A threonine on a strand of the intracellular proteinase inhibitor BsuPI domain-containing protein offers its backbone for hydrogen bonding, amid a surface rich in acidic residues. This protein is the target, and the binder is a nanobody. All structures and outcomes here are computed predictions, and no binding has been measured.

Target sequence: MALVGTLDLLTNPDRVSFAFTVENDGDEPVTLSFRDARTADFVVLDGEDERWRWSDEKVFAQMLRSTELVPGDAVTYDGEWSEPEPGTYTAVAILEAEELDCEARAAFSV

Starting nanobody: QVQLQESGGGLVQPGGSLRLSCAASGYPISNYNMNWVRQAPGEGREWVSGISDNRGKLYYADSVKGRFTIARDNVKNTLYLLMDSLKSDDTAVYYCARRDKGRGGGPPTTYWGQGTQVTVSS

Folding the sequences together gives this model.
């Protein structure tokens, strides 16, 4: 079983856009199960310090959700950081699925 | 308009072979992940085999490894499933399916063909 994550960023002075793609690179179908509408999260780190988290400003409906990924399938999750403070950071994208882990990291500056 | 039309099903004895075809129209078949999925009477759909988009990586369910071969012909825009050493458990309707990447956090979407019946019986 192998979930592979990639994180793409687009930086502008007034926002950073995140695209987190999760792909099933394994050889059998997997099911992503979620407790609520939060399927992925995005974190901006300044060194080791969490500067910003996408989910902090969100309200998520409580509902069970699942998504099947057959081998080769992928899903892209999106987020954005509005009016970012200038600096050099590490972005971390995190899949919030139960029992399956996937994350990706990318360095960036604004 | 995306259209998928399966053919090549039929009645075959155990140990026999069949070749299923799926003619695709409305898009180049190599641009998307393509799959075969089957559904036996009274059961849910079971993923059988896939071929990835431009990368062309091949995937098989354990139940068919070594017996089935997926292939595509980009000139004819056609997906194939070559089935050998067929067993009664392979009896099902076989669907050709295009799988698109899920976007906006939504699940992958699927375009389905109409299906072709494969029956393995003595």
């Amino acid at each position: 079983m192998a979930l592979v994550g990639t994180l793409d960023l687009l930086t502008n002075p007034d926002r950073v856009s995140f695209a987190f793609t999760v792909e099933n690179d394994g050889d059998e179908p997997v099911t992503l199960s979620f407790r609520d509408a939060r399927t992925a999260d995005f974190v901006v780190l300044d060194g080791e310090d969490e500067r910003w988290r996408w989910s902090d400003e969100k309200v998520f409906a409580q509902m069970l959700r699942s998504t099947e990924l057959v081998p080769g399938d992928a899903v892209t999750y999106d987020g954005e950081w509005s009016e970012p403070e200038p600096g050099t950071y590490t972005a971390v994208a995190i899949l919030e699925a139960e029992e399956l882990d996937c994350e990706a990291r990318a360095a960036f500056s604004v | 308009q995306v259209q998928l039309q399966e053919s090549g099903g039929g009645l075959v004895q155990p140990g026999g072979s069949l070749r299923l075809s799926c003619a695709a129209s409305g898009y180049p078949i190599s641009n998307y992940n393509m799959n075969w999925v089957r559904q036996a009477p009274g059961e849910g759909r079971e993923w059988v085999s896939g071929i990835s988009d431009n990368r062309g990586k091949l995937y098989y369910a354990d139940s068919v490894k070594g017996r089935f071969t997926i292939a595509r012909d980009n000139v004819k825009n056609t997906l194939y499933l070559l089935m050998d050493s067929l067993k009664s458990d392979d009896t099902a309707v076989y669907y050709c399916a295009r799988r698109d990447k899920g976007r906006g956090g939504g699940p992958p979407t699927t375009y389905w063909g109409q299906g072709t019946q494969v029956t393995v019986s003595s």

Numbering is sequential along each chain and follows no antibody scheme. The threonine, target Thr76, pairs with the backbone of Gly102, Gly104 and Gly105 in the binder's CDR3 loop. Binder Arg55, Lys57, Lys65 and Arg99 form salt bridges with target Glu23, Asp25, Asp27 and Asp73, respectively. Each step applies swaps to the baseline, the best binder so far.

Step 1 combines R99Y, G102S and P108V in CDR3. Arg99 bridges to target Asp73 and hydrogen-bonds to the Glu68 backbone, Gly102 pairs with target Ala74 and Thr76, and Pro108 rests on target Leu69, Asp73 and Val75. The variant is predicted to bind far less tightly than the baseline. It cannot be placed reliably on the target, so the lost arginine charge is only one possible cause.

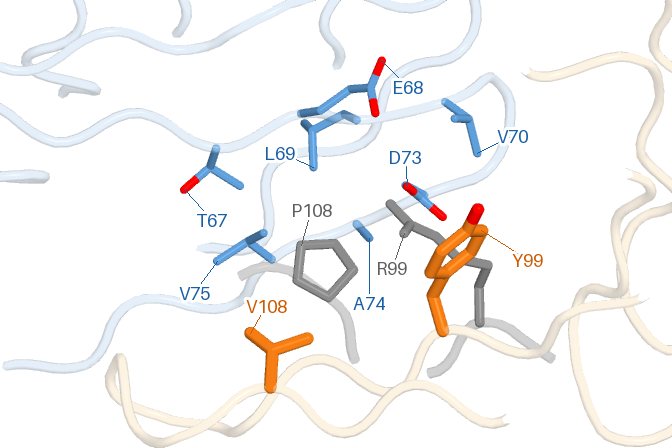
R99Y and P108V overlaid on the baseline pose, with old side chains gray, new ones orange and target residues, including Glu68, Leu69 and Asp73, blue. These views use one predicted model apiece and draw its polar contacts as dashes; the text goes by what most predictions agree on, which may be fewer bonds.

Step 2 makes G102L alone, at the glycine paired with the backbone of target Ala74 and Thr76. The computed consequence for complex formation is a loss. Leu102 meets target Val75 and keeps the Thr76 bond, but its Ala74 bond disappears, as does the bond from binder Gly105 to Thr76. Leucine seems to disturb the strand pairing more than its packing repays.

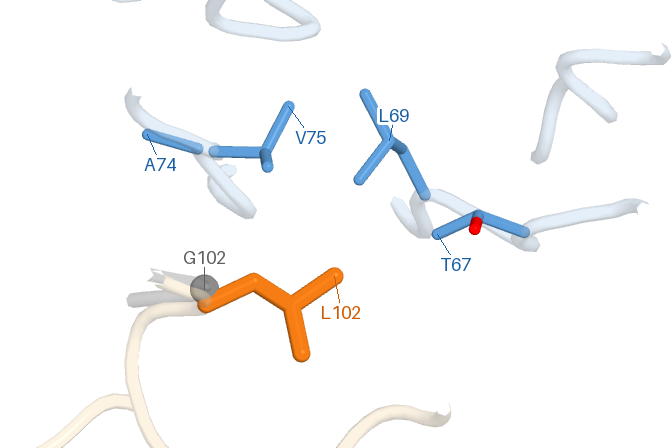
G102L beside target Thr67, Leu69, Ala74 and Val75.

Step 3 introduces N35V in CDR1, where the asparagine only grazes target Val70. Assessed against the target, the variant shows essentially no change in predicted affinity. Valine is equally peripheral, which may explain the indifference, although binder Lys101 gains contact with target Val75. The starting design remains the baseline.

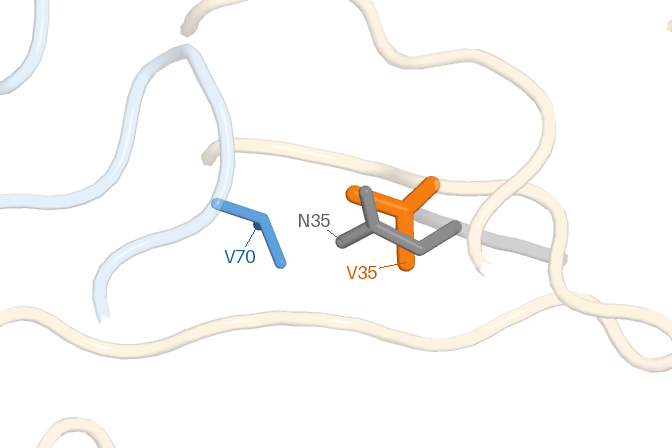
N35V beside target Val70.

Step 4 tests K101N in CDR3, where the lysine lies against target Ala74. Taken alone, this swap is expected to tighten binding, and it enters the baseline. Asn101 keeps the packing and adds a hydrogen bond to the Ala74 backbone. A short amide probably suits this exposed backbone better than a long, flexible cation does.

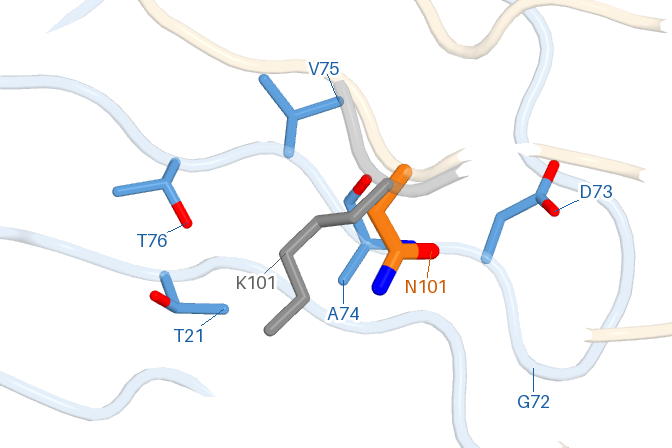
K101N near target Asp73, Ala74, Val75 and Thr76.

Step 5 makes P108K, replacing the CDR3 proline that sits on target Leu69, Asp73 and Val75. The modelled effect on complex formation is a loss, and proline stays. Lys108 finds no lasting partner. Binder Arg103 gains a salt bridge to target Asp78, but binder Gly105 and Pro107 release target Thr76 and Thr67. The proline ring may both cover the nonpolar patch and shape the loop.

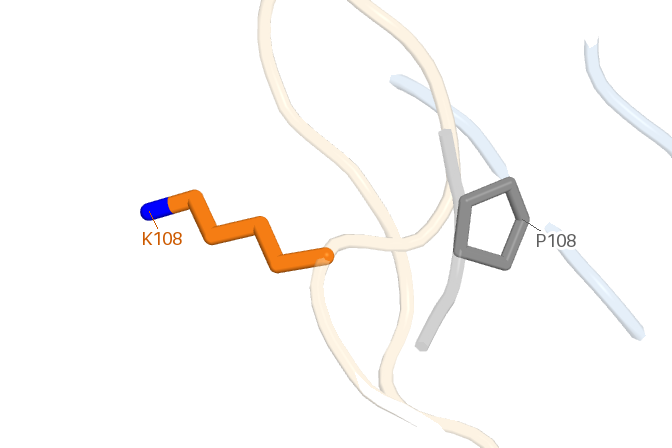
P108K, with the earlier binder overlaid on the new pose.

Step 6 joins S52N in CDR2 with G102W and G105D in CDR3. Ser52 has no persistent contact, while both glycines pair with target Thr76, and Gly102 also with Ala74. This variant shows a gain in predicted affinity, and all three swaps are carried forward. Trp102 preserves the backbone pairing and covers target Leu69, Asp73 and Val75, as binder Pro108 leaves the first two. Asp105 trades its backbone bond for a salt bridge with target Arg65, and Asn52 merely brushes target Glu23 and Gly72. Binder Arg103 now lies on target Thr76 and bridges to Asp78. Broader packing and matched charges plausibly contribute, but no swap can be credited separately.

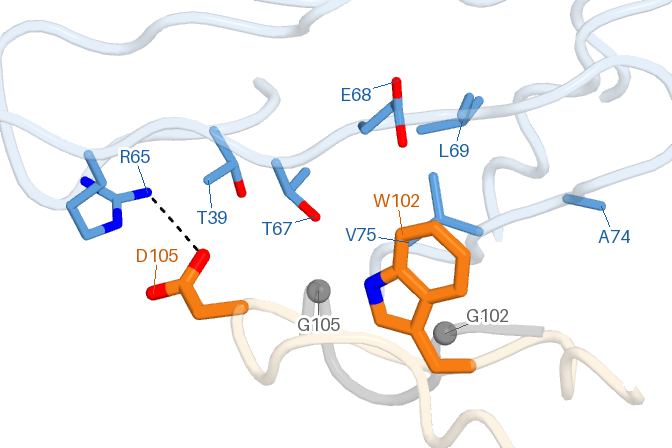
G102W and G105D with target Arg65, Thr67, Leu69 and Val75.

Step 7 applies R103T to the CDR3 arginine that contacts target Thr76 and Asp78. On its own, the swap is predicted to weaken binding greatly, and it is dropped. Thr103 scarcely reaches either residue, suggesting that the position benefits from length, positive charge or both.

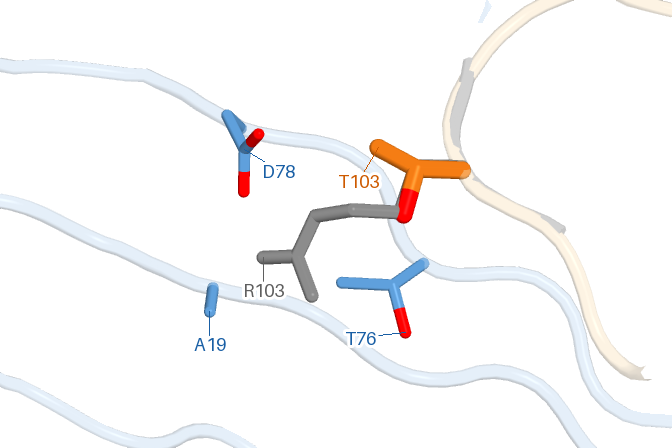
R103T near target Ala19, Thr76 and Asp78.

Step 8 combines R55N, N101Q and P107K. In CDR2, Arg55 bridges to target Glu23; in CDR3, Asn101 bonds to target Ala74 and Pro107 skims target Thr67. The computed consequence for the complex is a large loss, leaving the baseline unchanged. Gln101 retains the asparagine's contacts, but Asn55 and Lys107 have no stable partners, and binder Trp102 loses its backbone bond to Ala74. That bond and the missing salt bridge are both plausible contributors.

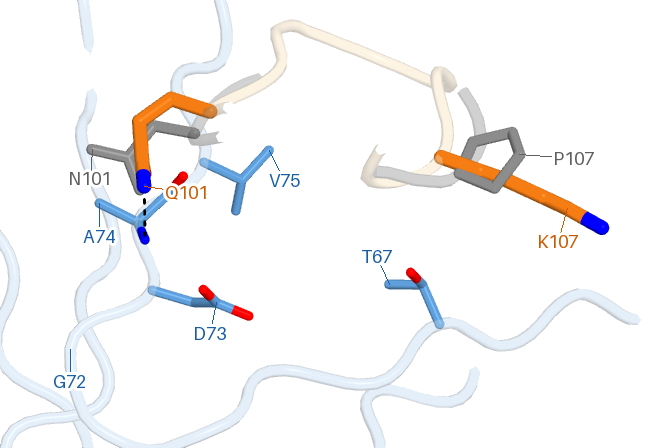
N101Q and P107K with target Thr67, Asp73, Ala74 and Val75.

Step 9 brings together Y59F, N101H and G104K. Tyr59 in CDR2 hydrogen-bonds to target Asp25 and lies against it, Pro71 and Gly72, while Asn101 and Gly104 bond to the target backbone at Ala74 and Thr76. The variant shows a large loss in modelled affinity and is set aside. Phe59, lacking the hydroxyl, gives up Asp25. His101 exchanges the Ala74 bond for one to Thr76, and Lys104 keeps its backbone pairing. The lost polar contacts may matter, though the swaps' effects cannot be separated.

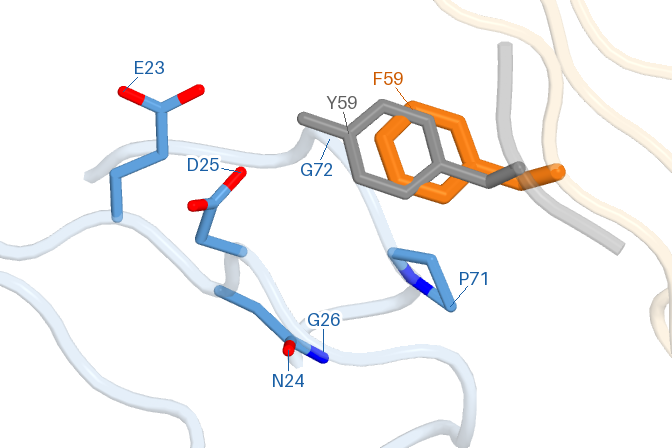
Y59F near target Asp25, Pro71 and Gly72.

Step 10 makes T110V at a CDR3 position with no sustained target contact. Taken alone, the variant is predicted to bind more tightly than the baseline, and replaces it. Val110 makes no sustained contact either, so the contacts do not explain the gain.

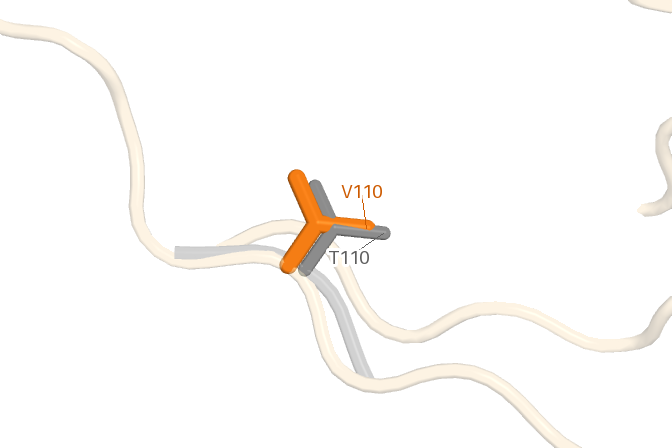
T110V, with no target residue near enough to be drawn.

Step 11 tries R103Y, replacing the arginine that lies along target Thr76 and pairs with Asp78. The expected result for complex formation is a loss, and arginine stays. Tyr103 rests against both residues but cannot form the salt bridge. Its bulk may preserve part of what arginine provides.

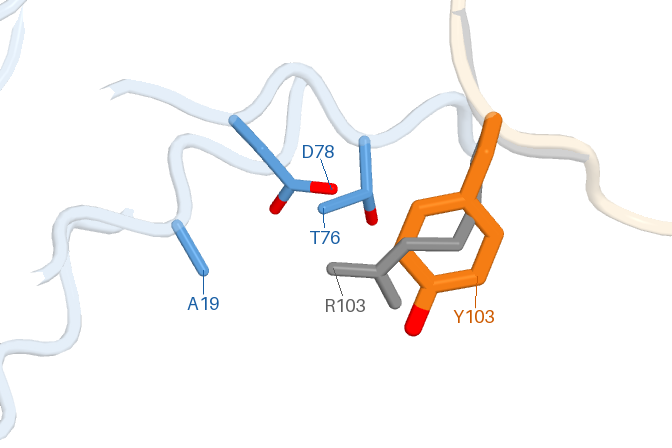
R103Y beside target Ala19, Thr76 and Asp78.

Step 12 combines N35S, W102M and P107H. In this baseline Trp102 covers target Thr67, Leu69, Asp73 and Val75, whereas Asn35 only grazes target Val70 and Pro71, and Pro107 target Thr67. Predicted affinity falls sharply, and the variant is not kept. Met102 holds the backbone pairing but loses Asp73, Ser35 and His107 make no lasting contact, and binder Arg99 loses its bond to target Glu68. A flexible methionine may fill the patch less well than a rigid indole, although the other swaps could contribute.

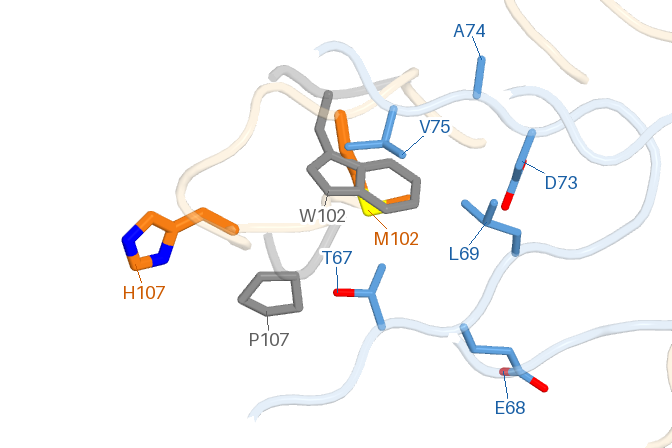
W102M and P107H with target Thr67, Leu69, Asp73 and Val75.

Step 13 tests R103N, again at the arginine spanning target Thr76 and Asp78. By itself, the swap is expected to make binding far weaker, so the baseline stands. Asn103 hydrogen-bonds to Asp78 and the Thr76 backbone, but these neutral bonds apparently cannot replace the packing and charge of arginine.

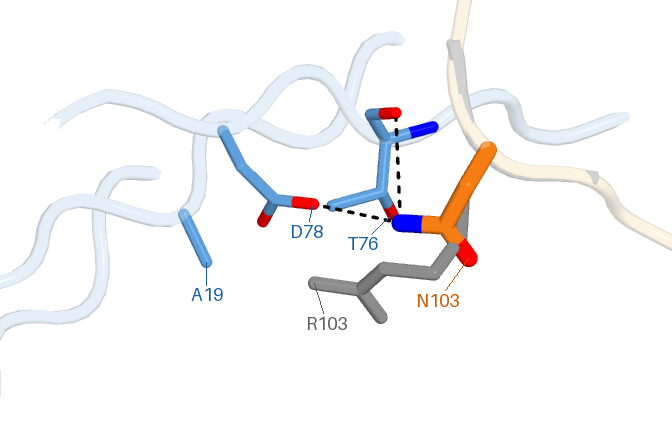
R103N with target Ala19, Thr76 and Asp78.

Step 14 makes R55K, W102A and R103G. The arginines bridge to target Glu23 and Asp78, and the tryptophan covers the patch around target Leu69 and Val75. The modelled consequence for the complex is a large loss, and none is retained. Lys55 preserves its bridge, Ala102 keeps the backbone bonds but packs only against Val75, and Gly103 hardly reaches target Thr76. Backbone pairing seems insufficient without the large CDR3 side chains.

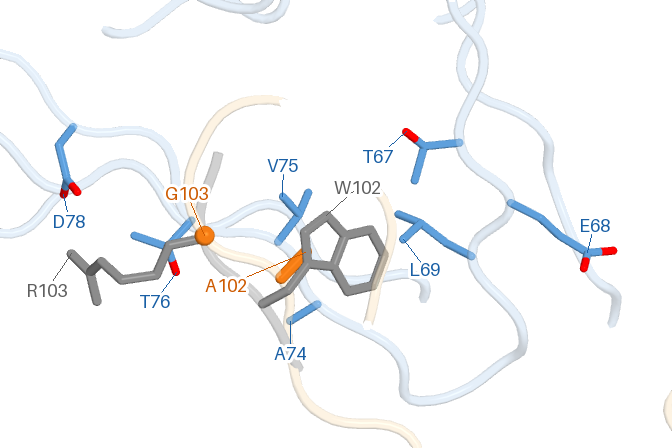
W102A and R103G near target Leu69, Val75, Thr76 and Asp78.

Step 15 joins K57N in CDR2 with R99F and G104M in CDR3. Lys57 bridges to target Asp25, Arg99 engages target Glu68, Val70 and Asp73, and Gly104 pairs with target Thr76. The variant shows a large loss in computed affinity and is discarded. No dependable pose emerges, so its contacts are unknown, but removing positive charges opposite an acidic surface is a plausible cause.

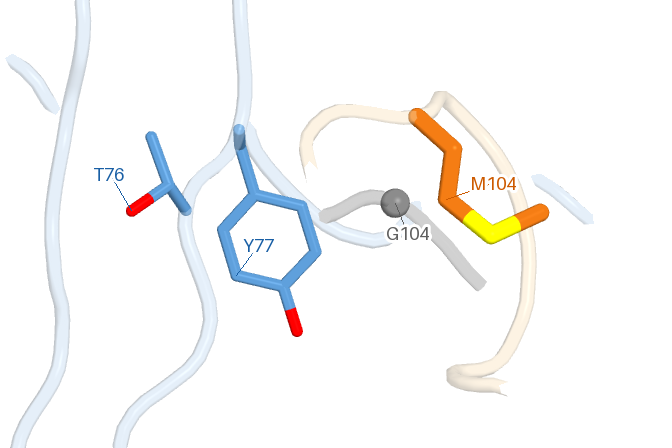
G104M beside target Thr76 and Tyr77.

Step 16 combines Y59Q, R103L and G104L. Tyr59 contacts target Asp25, Pro71 and Gly72, Arg103 meets target Thr76 and Asp78, and Gly104 pairs with Thr76. Together, the swaps are predicted to bind the target far less tightly than the baseline does, and they are not adopted. The variant's placement is too uncertain to assign contacts. Losing an aromatic ring, a charge and glycine's flexibility could each play a part.

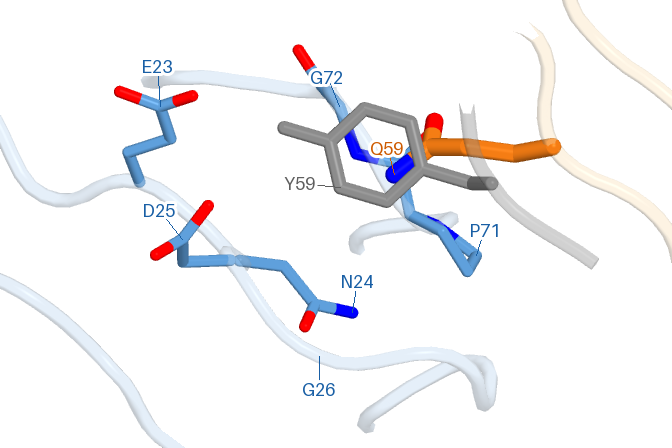
Y59Q near target Asp25, Pro71 and Gly72.

The best design is the baseline from step 10, carrying S52N, K101N, G102W, G105D and T110V. It is predicted to bind far better than the starting nanobody, with a confidently modelled interface.

Final nanobody: QVQLQESGGGLVQPGGSLRLSCAASGYPISNYNMNWVRQAPGEGREWVSGINDNRGKLYYADSVKGRFTIARDNVKNTLYLLMDSLKSDDTAVYYCARRDNWRGDGPPTVYWGQGTQVTVSS

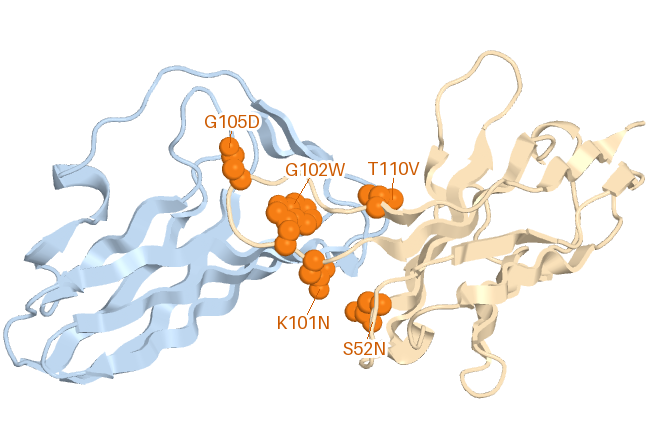
The final complex, with the target pale blue, the binder pale orange and side chains that differ from the start as orange spheres.

The predictions favor a CDR3 that pairs with the target backbone at Ala74 and Thr76 while its side chains reach the surrounding surface. On the binder, that means a short amide at 101 and arginine at 103, the preferences best supported by single swaps at the interface. Combined swaps suggest a broad aromatic at 102 over target Leu69 and Val75, and an acid at 105 opposite target Arg65. Glycine remains at binder position 104, although its replacements never appear alone, and valine is favored at 110 for no evident structural reason.

Around this loop, the favored design sets binder Arg55, Lys57, Lys65 and Arg99 against the target's acids, and binder Tyr59 offers a hydroxyl to target Asp25. Binder Trp47 covers target Pro29, Val70 and Pro71, and binder Asn33 bonds to target Gly72, though these two and Lys65 are never varied. The predictions disfavor designs that strip away the paired positive charges, shorten or neutralize position 103, put lysine at 108, or add nonpolar bulk at the expense of strand pairing.